# Fitting a minibinder to a bacterial plasmid stabilization protein

This site on a bacterial plasmid stabilization protein posed a problem of mixed chemistry. Greasy side chains lay among charged ones and beside the exposed backbone of a strand, so a binder had to cover hydrocarbon while giving the polar groups suitable partners.

Target sequence: MITLLAKAERDLRRIGPGPQRGRILAGLRDLDAGSDNLDTKALVGSAPWLRLRVGDYRVLYRDTDSAAGVVHVITRIVHRRELDRAVTTLPEG

Starting minibinder: HKAEKLKKIIEILEKILKIIKKFIEKVKEKMDEVEEKGGGGPNDHHHDHDPPDDNLVMFYFKMQRIYLKILELYEELKELLEEEEEEE

In silico complex, binder last:
Amino acid sequence: MITLLAKAERDLRRIGPGPQRGRILAGLRDLDAGSDNLDTKALVGSAPWLRLRVGDYRVLYRDTDSAAGVVHVITRIVHRRELDRAVTTLPEG
Amino acid sequence: HKAEKLKKIIEILEKILKIIKKFIEKVKEKMDEVEEKGGGGPNDHHHDHDPPDDNLVMFYFKMQRIYLKILELYEELKELLEEEEEEE
């Protein structure tokens, strides 16, 4: 399942409607489905945070467990040039 | 009395969770239907699916978030009920 946090929702609105946002949302649907072919990586020095690559964008997320299974908690969706700054704003834990 | 009230609240939450789950499934079916319809057009659009509307996808994820919040409360109340029934 996917949980978009408030900052991630604002990031999507800032990107605005168009092909880039459409591809980001398709990537999130694939993540929700448990697809194997996604470009995901652990963020070095920022455990437990992960990033999903979608074109020039990076989806910052972490995984938690629930009674309904694994939840992907999306905190930020940023352009790759903003990644280092966005990582400094991630919640601890 | 306290355990009895908890049982009633838990039963209500269980019904709400079932309703929200069915609604989420219907929204997903609508998203999948939009993709198929885009691919079925009479124009020579080879295997292209129109993506579902961005707002529909964002609404789907928002409904999943609501479901998860209610589920967390439901599970916490079930744990509390077990504690109340263990106290004699």

All structures were modelled, and each swap's effect was judged from a computed assessment of the interface, with nothing measured. The binder's second helix made most of the contacts, while its first helix approached the target's Arg29. Each mutant was built on the baseline, the best design up to that point, and compared with it.

## The target's first strand and neighbouring helix

The first mutant carried p.Gln64Ser and p.Leu68Ile. The predicted call was greatly reduced binding. Binder Gln64 had packed against the target's Met1 and hydrogen-bonded to its Ile2 backbone and Asp32 side chain. The shorter serine kept only the packing, whereas Ile68 touched the target's Met1 and Val71 just as leucine had. The lost hydrogen bonds were the likelier cause.

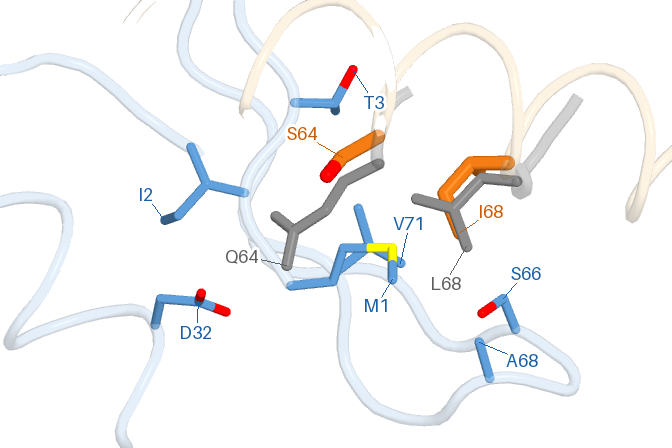
The swaps p.Gln64Ser and p.Leu68Ile near target Met1, Ile2, Asp32 and Val71, with old side chains gray, new ones orange and target residues blue. Here and below, any dashes link polar atoms that lie close in one sampled model; the text counts only contacts that most of the models share.

With p.Asp54Trp and p.Val57Gln under evaluation, the result was a far looser predicted binder than the baseline. Tryptophan spread over the target's Leu12, Arg13, Arg21 and Leu25 but gave up aspartate's salt bridge to Arg21. Gln57 traded packing on target Arg29 for a hydrogen bond. Binder Met58 also shifted from the target's Leu25 to its Leu4 and Glu9, and binder Phe61 left Arg29, suggesting that the added bulk had unseated the helix.

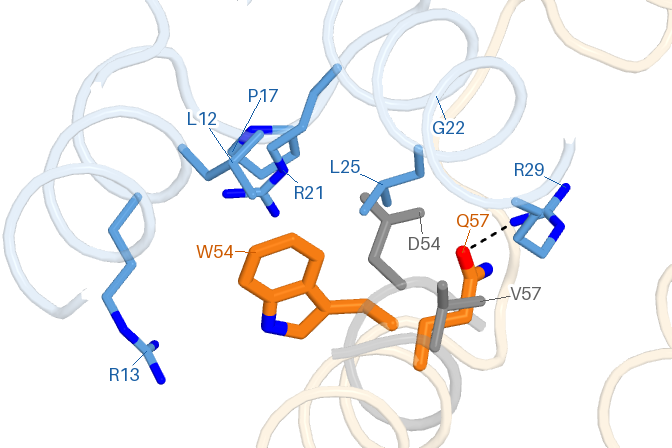
The swaps p.Asp54Trp and p.Val57Gln near target Leu12, Arg21, Leu25 and Arg29.

Setting p.Glu35Ala and p.Leu68Asn against the baseline, the predicted advantage went to the baseline. Alanine, in the first helix, could not maintain glutamate's salt bridge to target Arg29. Polar Asn68 stayed on the target's Met1 but lost its Val71. Either loss could have mattered.

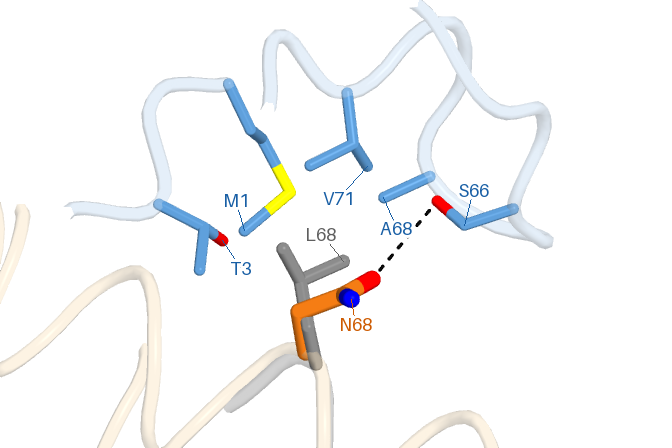
The swap p.Leu68Asn near target Met1 and Val71.

Once the binder acquired p.Phe61Met and p.Arg65Asn, the complex was expected to be much less stable. Phe61 had lain against the target's Ile2, Leu4, Leu28 and Arg29, bridging strand and helix. Arg65 had rested on target Thr3 and hydrogen-bonded to the Leu4 backbone. The mutant could not be placed reliably, so any loss of the ring's broad coverage or the arginine's reach remained an inference.

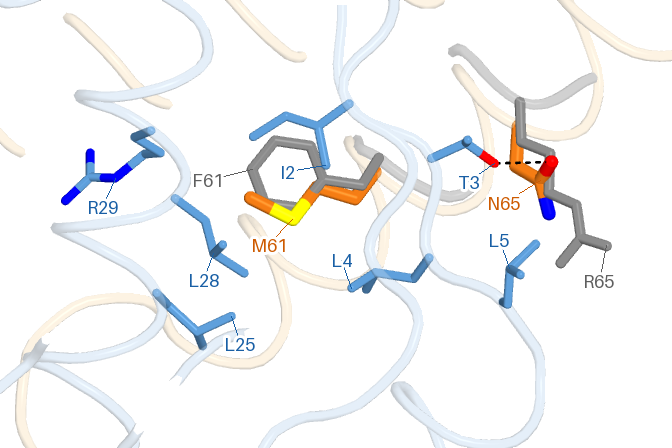
The swaps p.Phe61Met and p.Arg65Asn near target Ile2, Thr3, Leu4, Leu28 and Arg29.

## Target Arg29 and the loop around Ala67

For p.Asp32Glu with p.Glu75Arg, the prediction was reduced binding. Binder Asp32 had formed a salt bridge with target Arg29, but glutamate, with the same charge and an extra methylene, found no lasting partner. Arg75 still lay against target Ala67. The geometry of the salt bridge may have mattered, though the charge reversal at 75 could also have contributed.

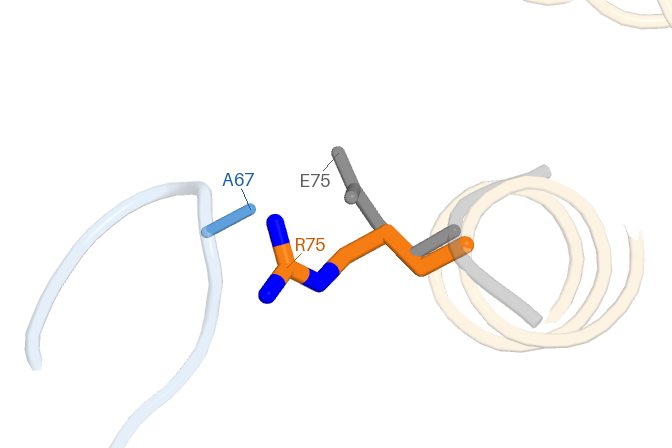
The swap p.Glu75Arg beside target Ala67.

## Along the binder's second helix

Evaluating p.Asp54Phe, p.Tyr67Asn and p.Leu68Gly gave a much looser predicted binder. The swaps removed the acid paired with target Arg21 and shrank the side chains covering target Met1. Glycine also tends to destabilize helices. No dependable arrangement emerged to separate these possible causes.

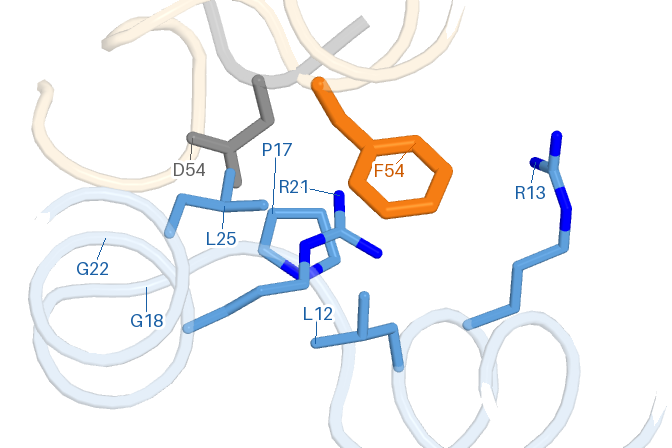
The swap p.Asp54Phe near target Gly18, Arg21 and Leu25.

Between the p.Met58Thr, p.Phe61Met mutant and the baseline, predicted binding strongly favored the baseline. Met58 had packed on target Leu25, and threonine offered less hydrocarbon for that job. The binding position was again uncertain. Both mutants lacking the Phe61 ring had fared badly, although each carried another swap.

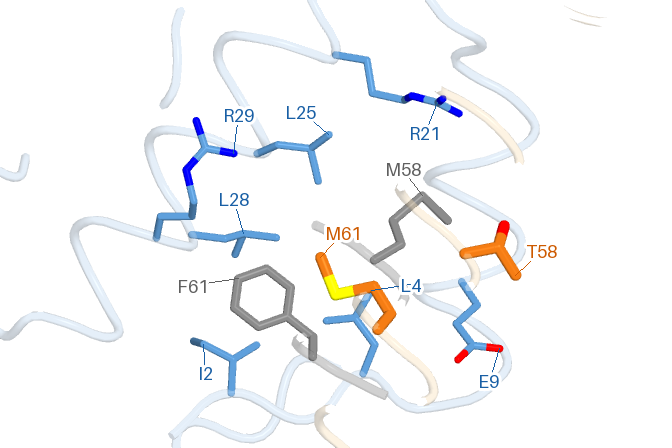
The swaps p.Met58Thr and p.Phe61Met near target Ile2, Leu4, Leu25 and Leu28.

Given p.Lys62His and p.Arg65Val, the complex was predicted to be far less stable, and its geometry was unresolved. Lys62 had only grazed target Glu9, while Arg65 had bonded to the target's Leu4 backbone. Valine has no side-chain donor for such a bond, and histidine is usually uncharged, so the pair plausibly lost both reach and useful positive charge.

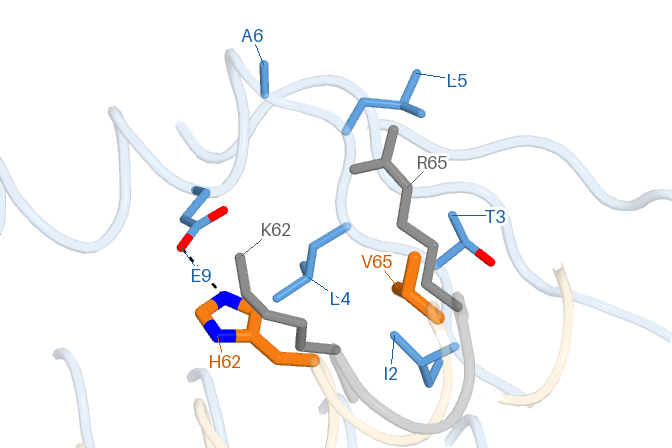
The swaps p.Lys62His and p.Arg65Val near target Thr3, Leu4 and Glu9.

The next mutant combined p.Asp54Gln and p.Met58Ile, and the predicted call was enhanced binding. Gln54 replaced the salt bridge to target Arg21 with a hydrogen bond, added another to the target's Gly18 backbone, and packed along its Arg21, Gly22 and Leu25. Ile58 kept methionine's contact with Leu25. The longer amide seemed to fit the start of the target helix well, though its effect was not isolated. Both swaps entered the baseline.

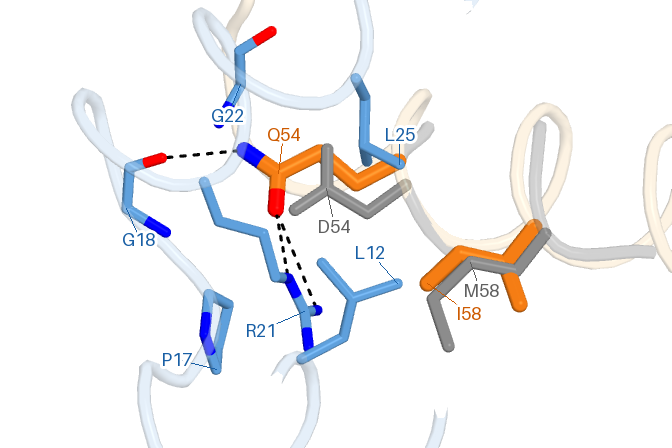
The swaps p.Asp54Gln and p.Met58Ile near target Gly18, Arg21, Gly22 and Leu25.

When p.Arg65Lys and p.Leu68Ile were evaluated, the modelled binder was tighter than the baseline, and both were kept. Lysine preserved the packing on target Thr3 and the bond to the Leu4 backbone, and isoleucine still covered the target's Met1 and Val71. These unchanged contacts did not explain the gain. Ile68's presence here did, however, point further toward Ser64 as the first mutant's problem.

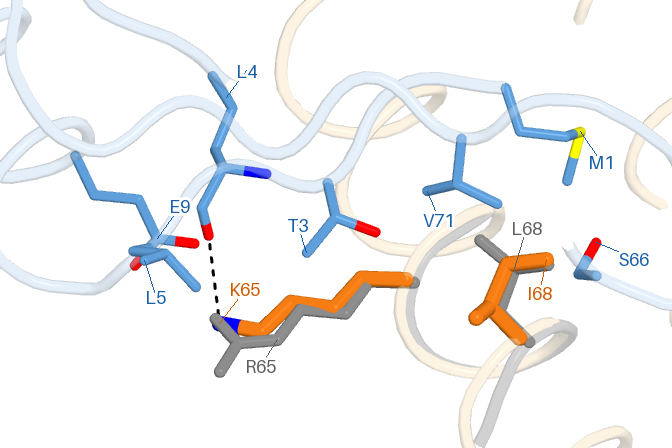
The swaps p.Arg65Lys and p.Leu68Ile near target Met1, Thr3, Leu4 and Val71.

## Around binder positions 54 and 64

Comparing p.Asp32Glu, p.Gln54Thr and p.Ile58Gln with the baseline gave the baseline a large predicted advantage. Thr54 retained only target Leu25, losing the hydrogen bonds to Gly18 and Arg21. Gln58 set a polar group against that same leucine, and Glu32 merely brushed target Arg29, again without aspartate's salt bridge. All three were plausible contributors.

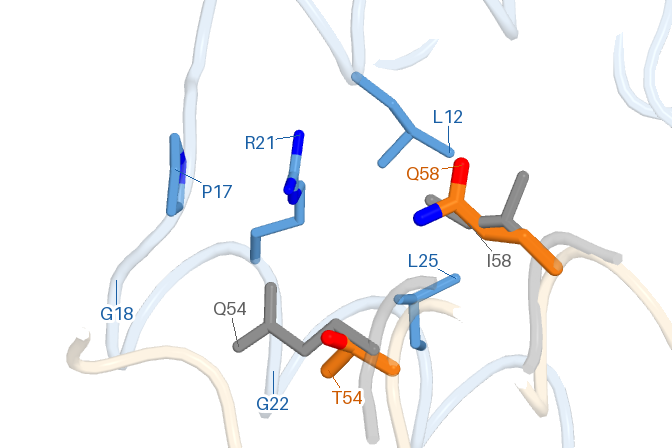
The swaps p.Gln54Thr and p.Ile58Gln near target Gly18, Arg21 and Leu25.

With p.Gln64Arg and p.Tyr67Phe in place, the expected complex was much less stable. Arg64 gained a salt bridge to the target's Asp32 but lost the bond to its Ile2 backbone. Phe67 no longer held target Met1, and binder Ile68 slipped off target Val71. The new charge pair apparently could not repay the disturbed fit along the strand.

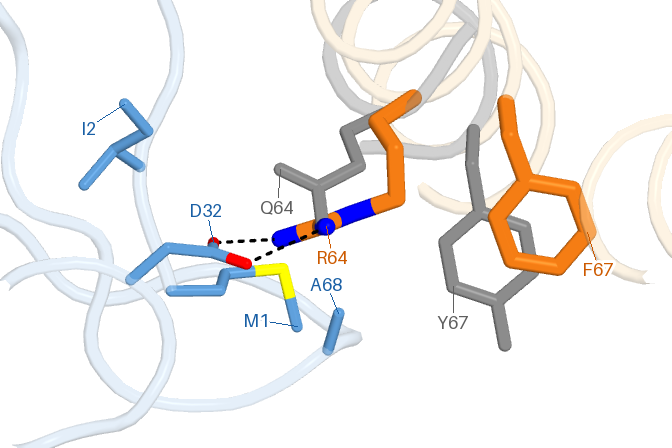
The swaps p.Gln64Arg and p.Tyr67Phe near target Met1, Ile2 and Asp32.

For p.Gln54Gly and p.Gln64Ser, the forecast was sharply reduced binding. Both small residues scarcely reached the target, and the glutamines' hydrogen bonds vanished. Binder Asn55 picked up a bond to target Arg21, but binder Phe61 lost contact with Arg29. The interface had probably been deprived of its polar anchors.

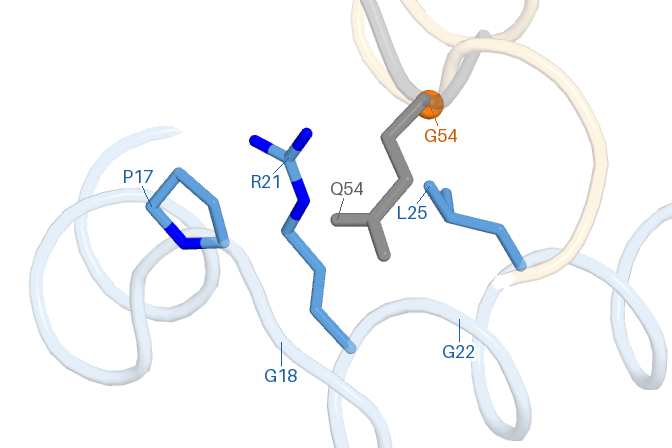
The swap p.Gln54Gly near target Gly18, Arg21, Gly22 and Leu25.

Evaluation of p.Gln54Asn, p.Gln64Leu and p.Ile68Val produced a far looser predicted binder. Asn54 kept an amide but, being shorter, only skimmed target Leu25. Leu64 could form no side-chain hydrogen bonds, and Val68 moved from the target's Met1 and Val71 to its Thr3. Binder loop residues Asp50 and Pro51 now met target Arg23, suggesting that the binder had shifted.

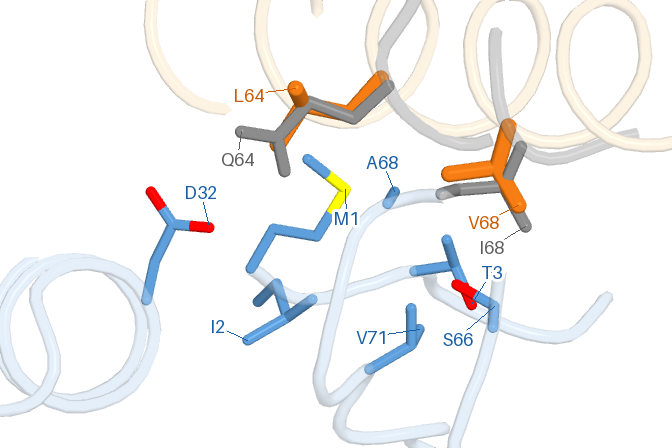
The swaps p.Gln64Leu and p.Ile68Val near target Met1, Ile2, Thr3, Asp32 and Val71.

## The target's helical face and the rim of the site

In the match of p.Met31Val, p.Pro51Asp and p.Lys62Arg against the baseline, the predicted advantage went to the mutant. Arg62 formed a salt bridge with target Glu9, which lysine had hardly reached. Val31 kept methionine's packing on target Arg29, and binder Glu35 and Tyr60 now packed there too. Asp51, in the loop, lightly touched target Pro17. The salt bridge was an attractive explanation, but the swaps came together, and all three were carried forward.

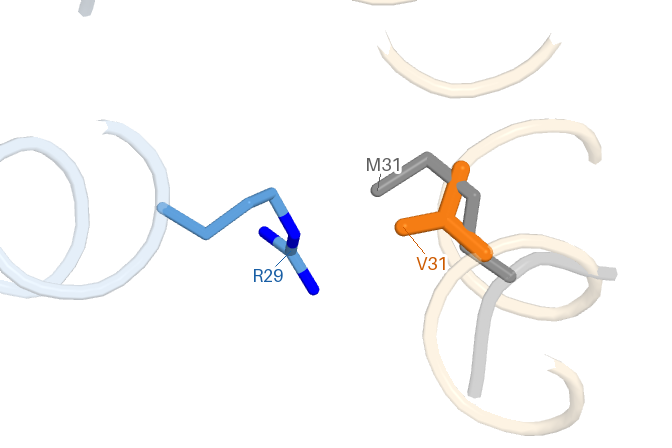
The swap p.Met31Val beside target Arg29.

After p.Gln54Pro and p.Val57Ala, the complex was computed to be far less stable, with no trustworthy placement. Proline lacked the amide that had bonded to the target's Gly18 and Arg21. Alanine offered less surface than the valine that had lain against its Leu25 and Arg29. Together they probably loosened this end of the helix from the target.

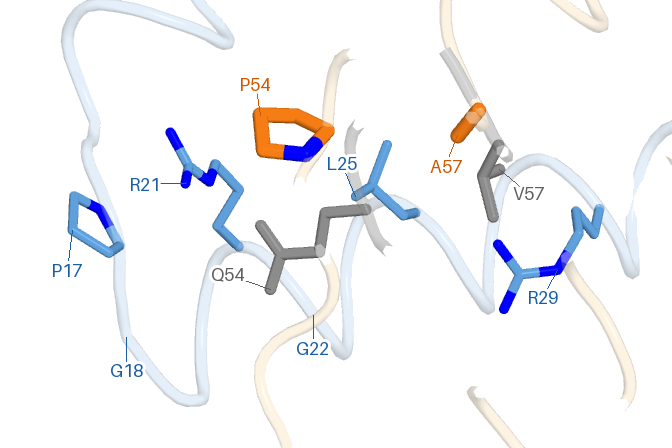
The swaps p.Gln54Pro and p.Val57Ala near target Gly18, Arg21, Leu25 and Arg29.

For p.Gly41Ala, p.Glu72Asp and p.Glu88Ser, the predicted call was essentially no change in binding. Loop positions 41 and 88 had no stable contact before or after, and Asp72, in the second helix, only grazed target Ser66. Binder Ile58 gained packing on target Leu12 without evident benefit. The baseline stood.

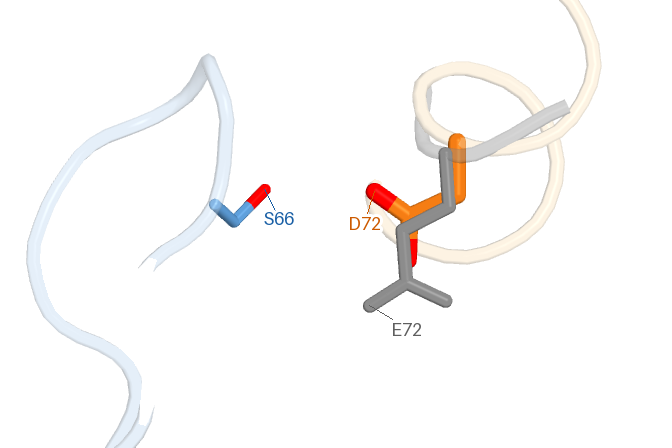
The swap p.Glu72Asp beside target Ser66.

## What the target asked of a binder

The best design carried p.Met31Val, p.Pro51Asp, p.Asp54Gln, p.Met58Ile, p.Lys62Arg, p.Arg65Lys and p.Leu68Ile. It was predicted to bind far better than the starting design, with a confidently modelled interface.

Final sequence: HKAEKLKKIIEILEKILKIIKKFIEKVKEKVDEVEEKGGGGPNDHHHDHDDPDQNLVIFYFRMQKIYIKILELYEELKELLEEEEEEE

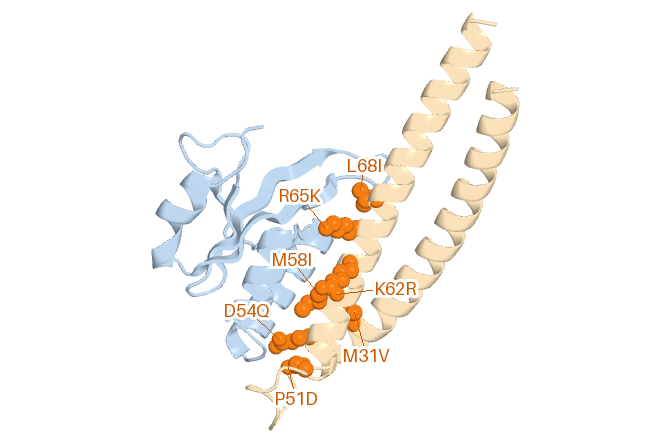
The whole final complex, with the target pale blue, the binder pale orange and side chains that differ from the start as orange spheres.

The predictions favored a hydrophobic core along the binder's second helix. Phe61 spanned the target's Ile2, Leu4 and Leu28, and Val57 and Ile58 covered its Leu25. Tyr67 and Ile68 lay over the target's Met1, with Ile68 also reaching its Val71.

Around that core, they favored polar side chains of the right length. These were glutamine at 54 for the target's Gly18 backbone and Arg21, glutamine at 64 for its Ile2 backbone and Asp32, a long donor such as lysine at 65 for its Leu4 backbone, and arginine at 62 for its Glu9. On the first helix, Asp32 and Glu35 paired with target Arg29, although binder Lys28 left a like charge nearby.

The predictions disfavored mutants that replaced either glutamine, put an aromatic ring at 54, lengthened binder Asp32, removed the ring at 61, or placed smaller or more polar residues at 57, 58 and 68. Because swaps were always made in combination, these preferences were inferences, but they consistently favored preserving the hydrophobic packing together with the hydrogen bonds to the target's backbone.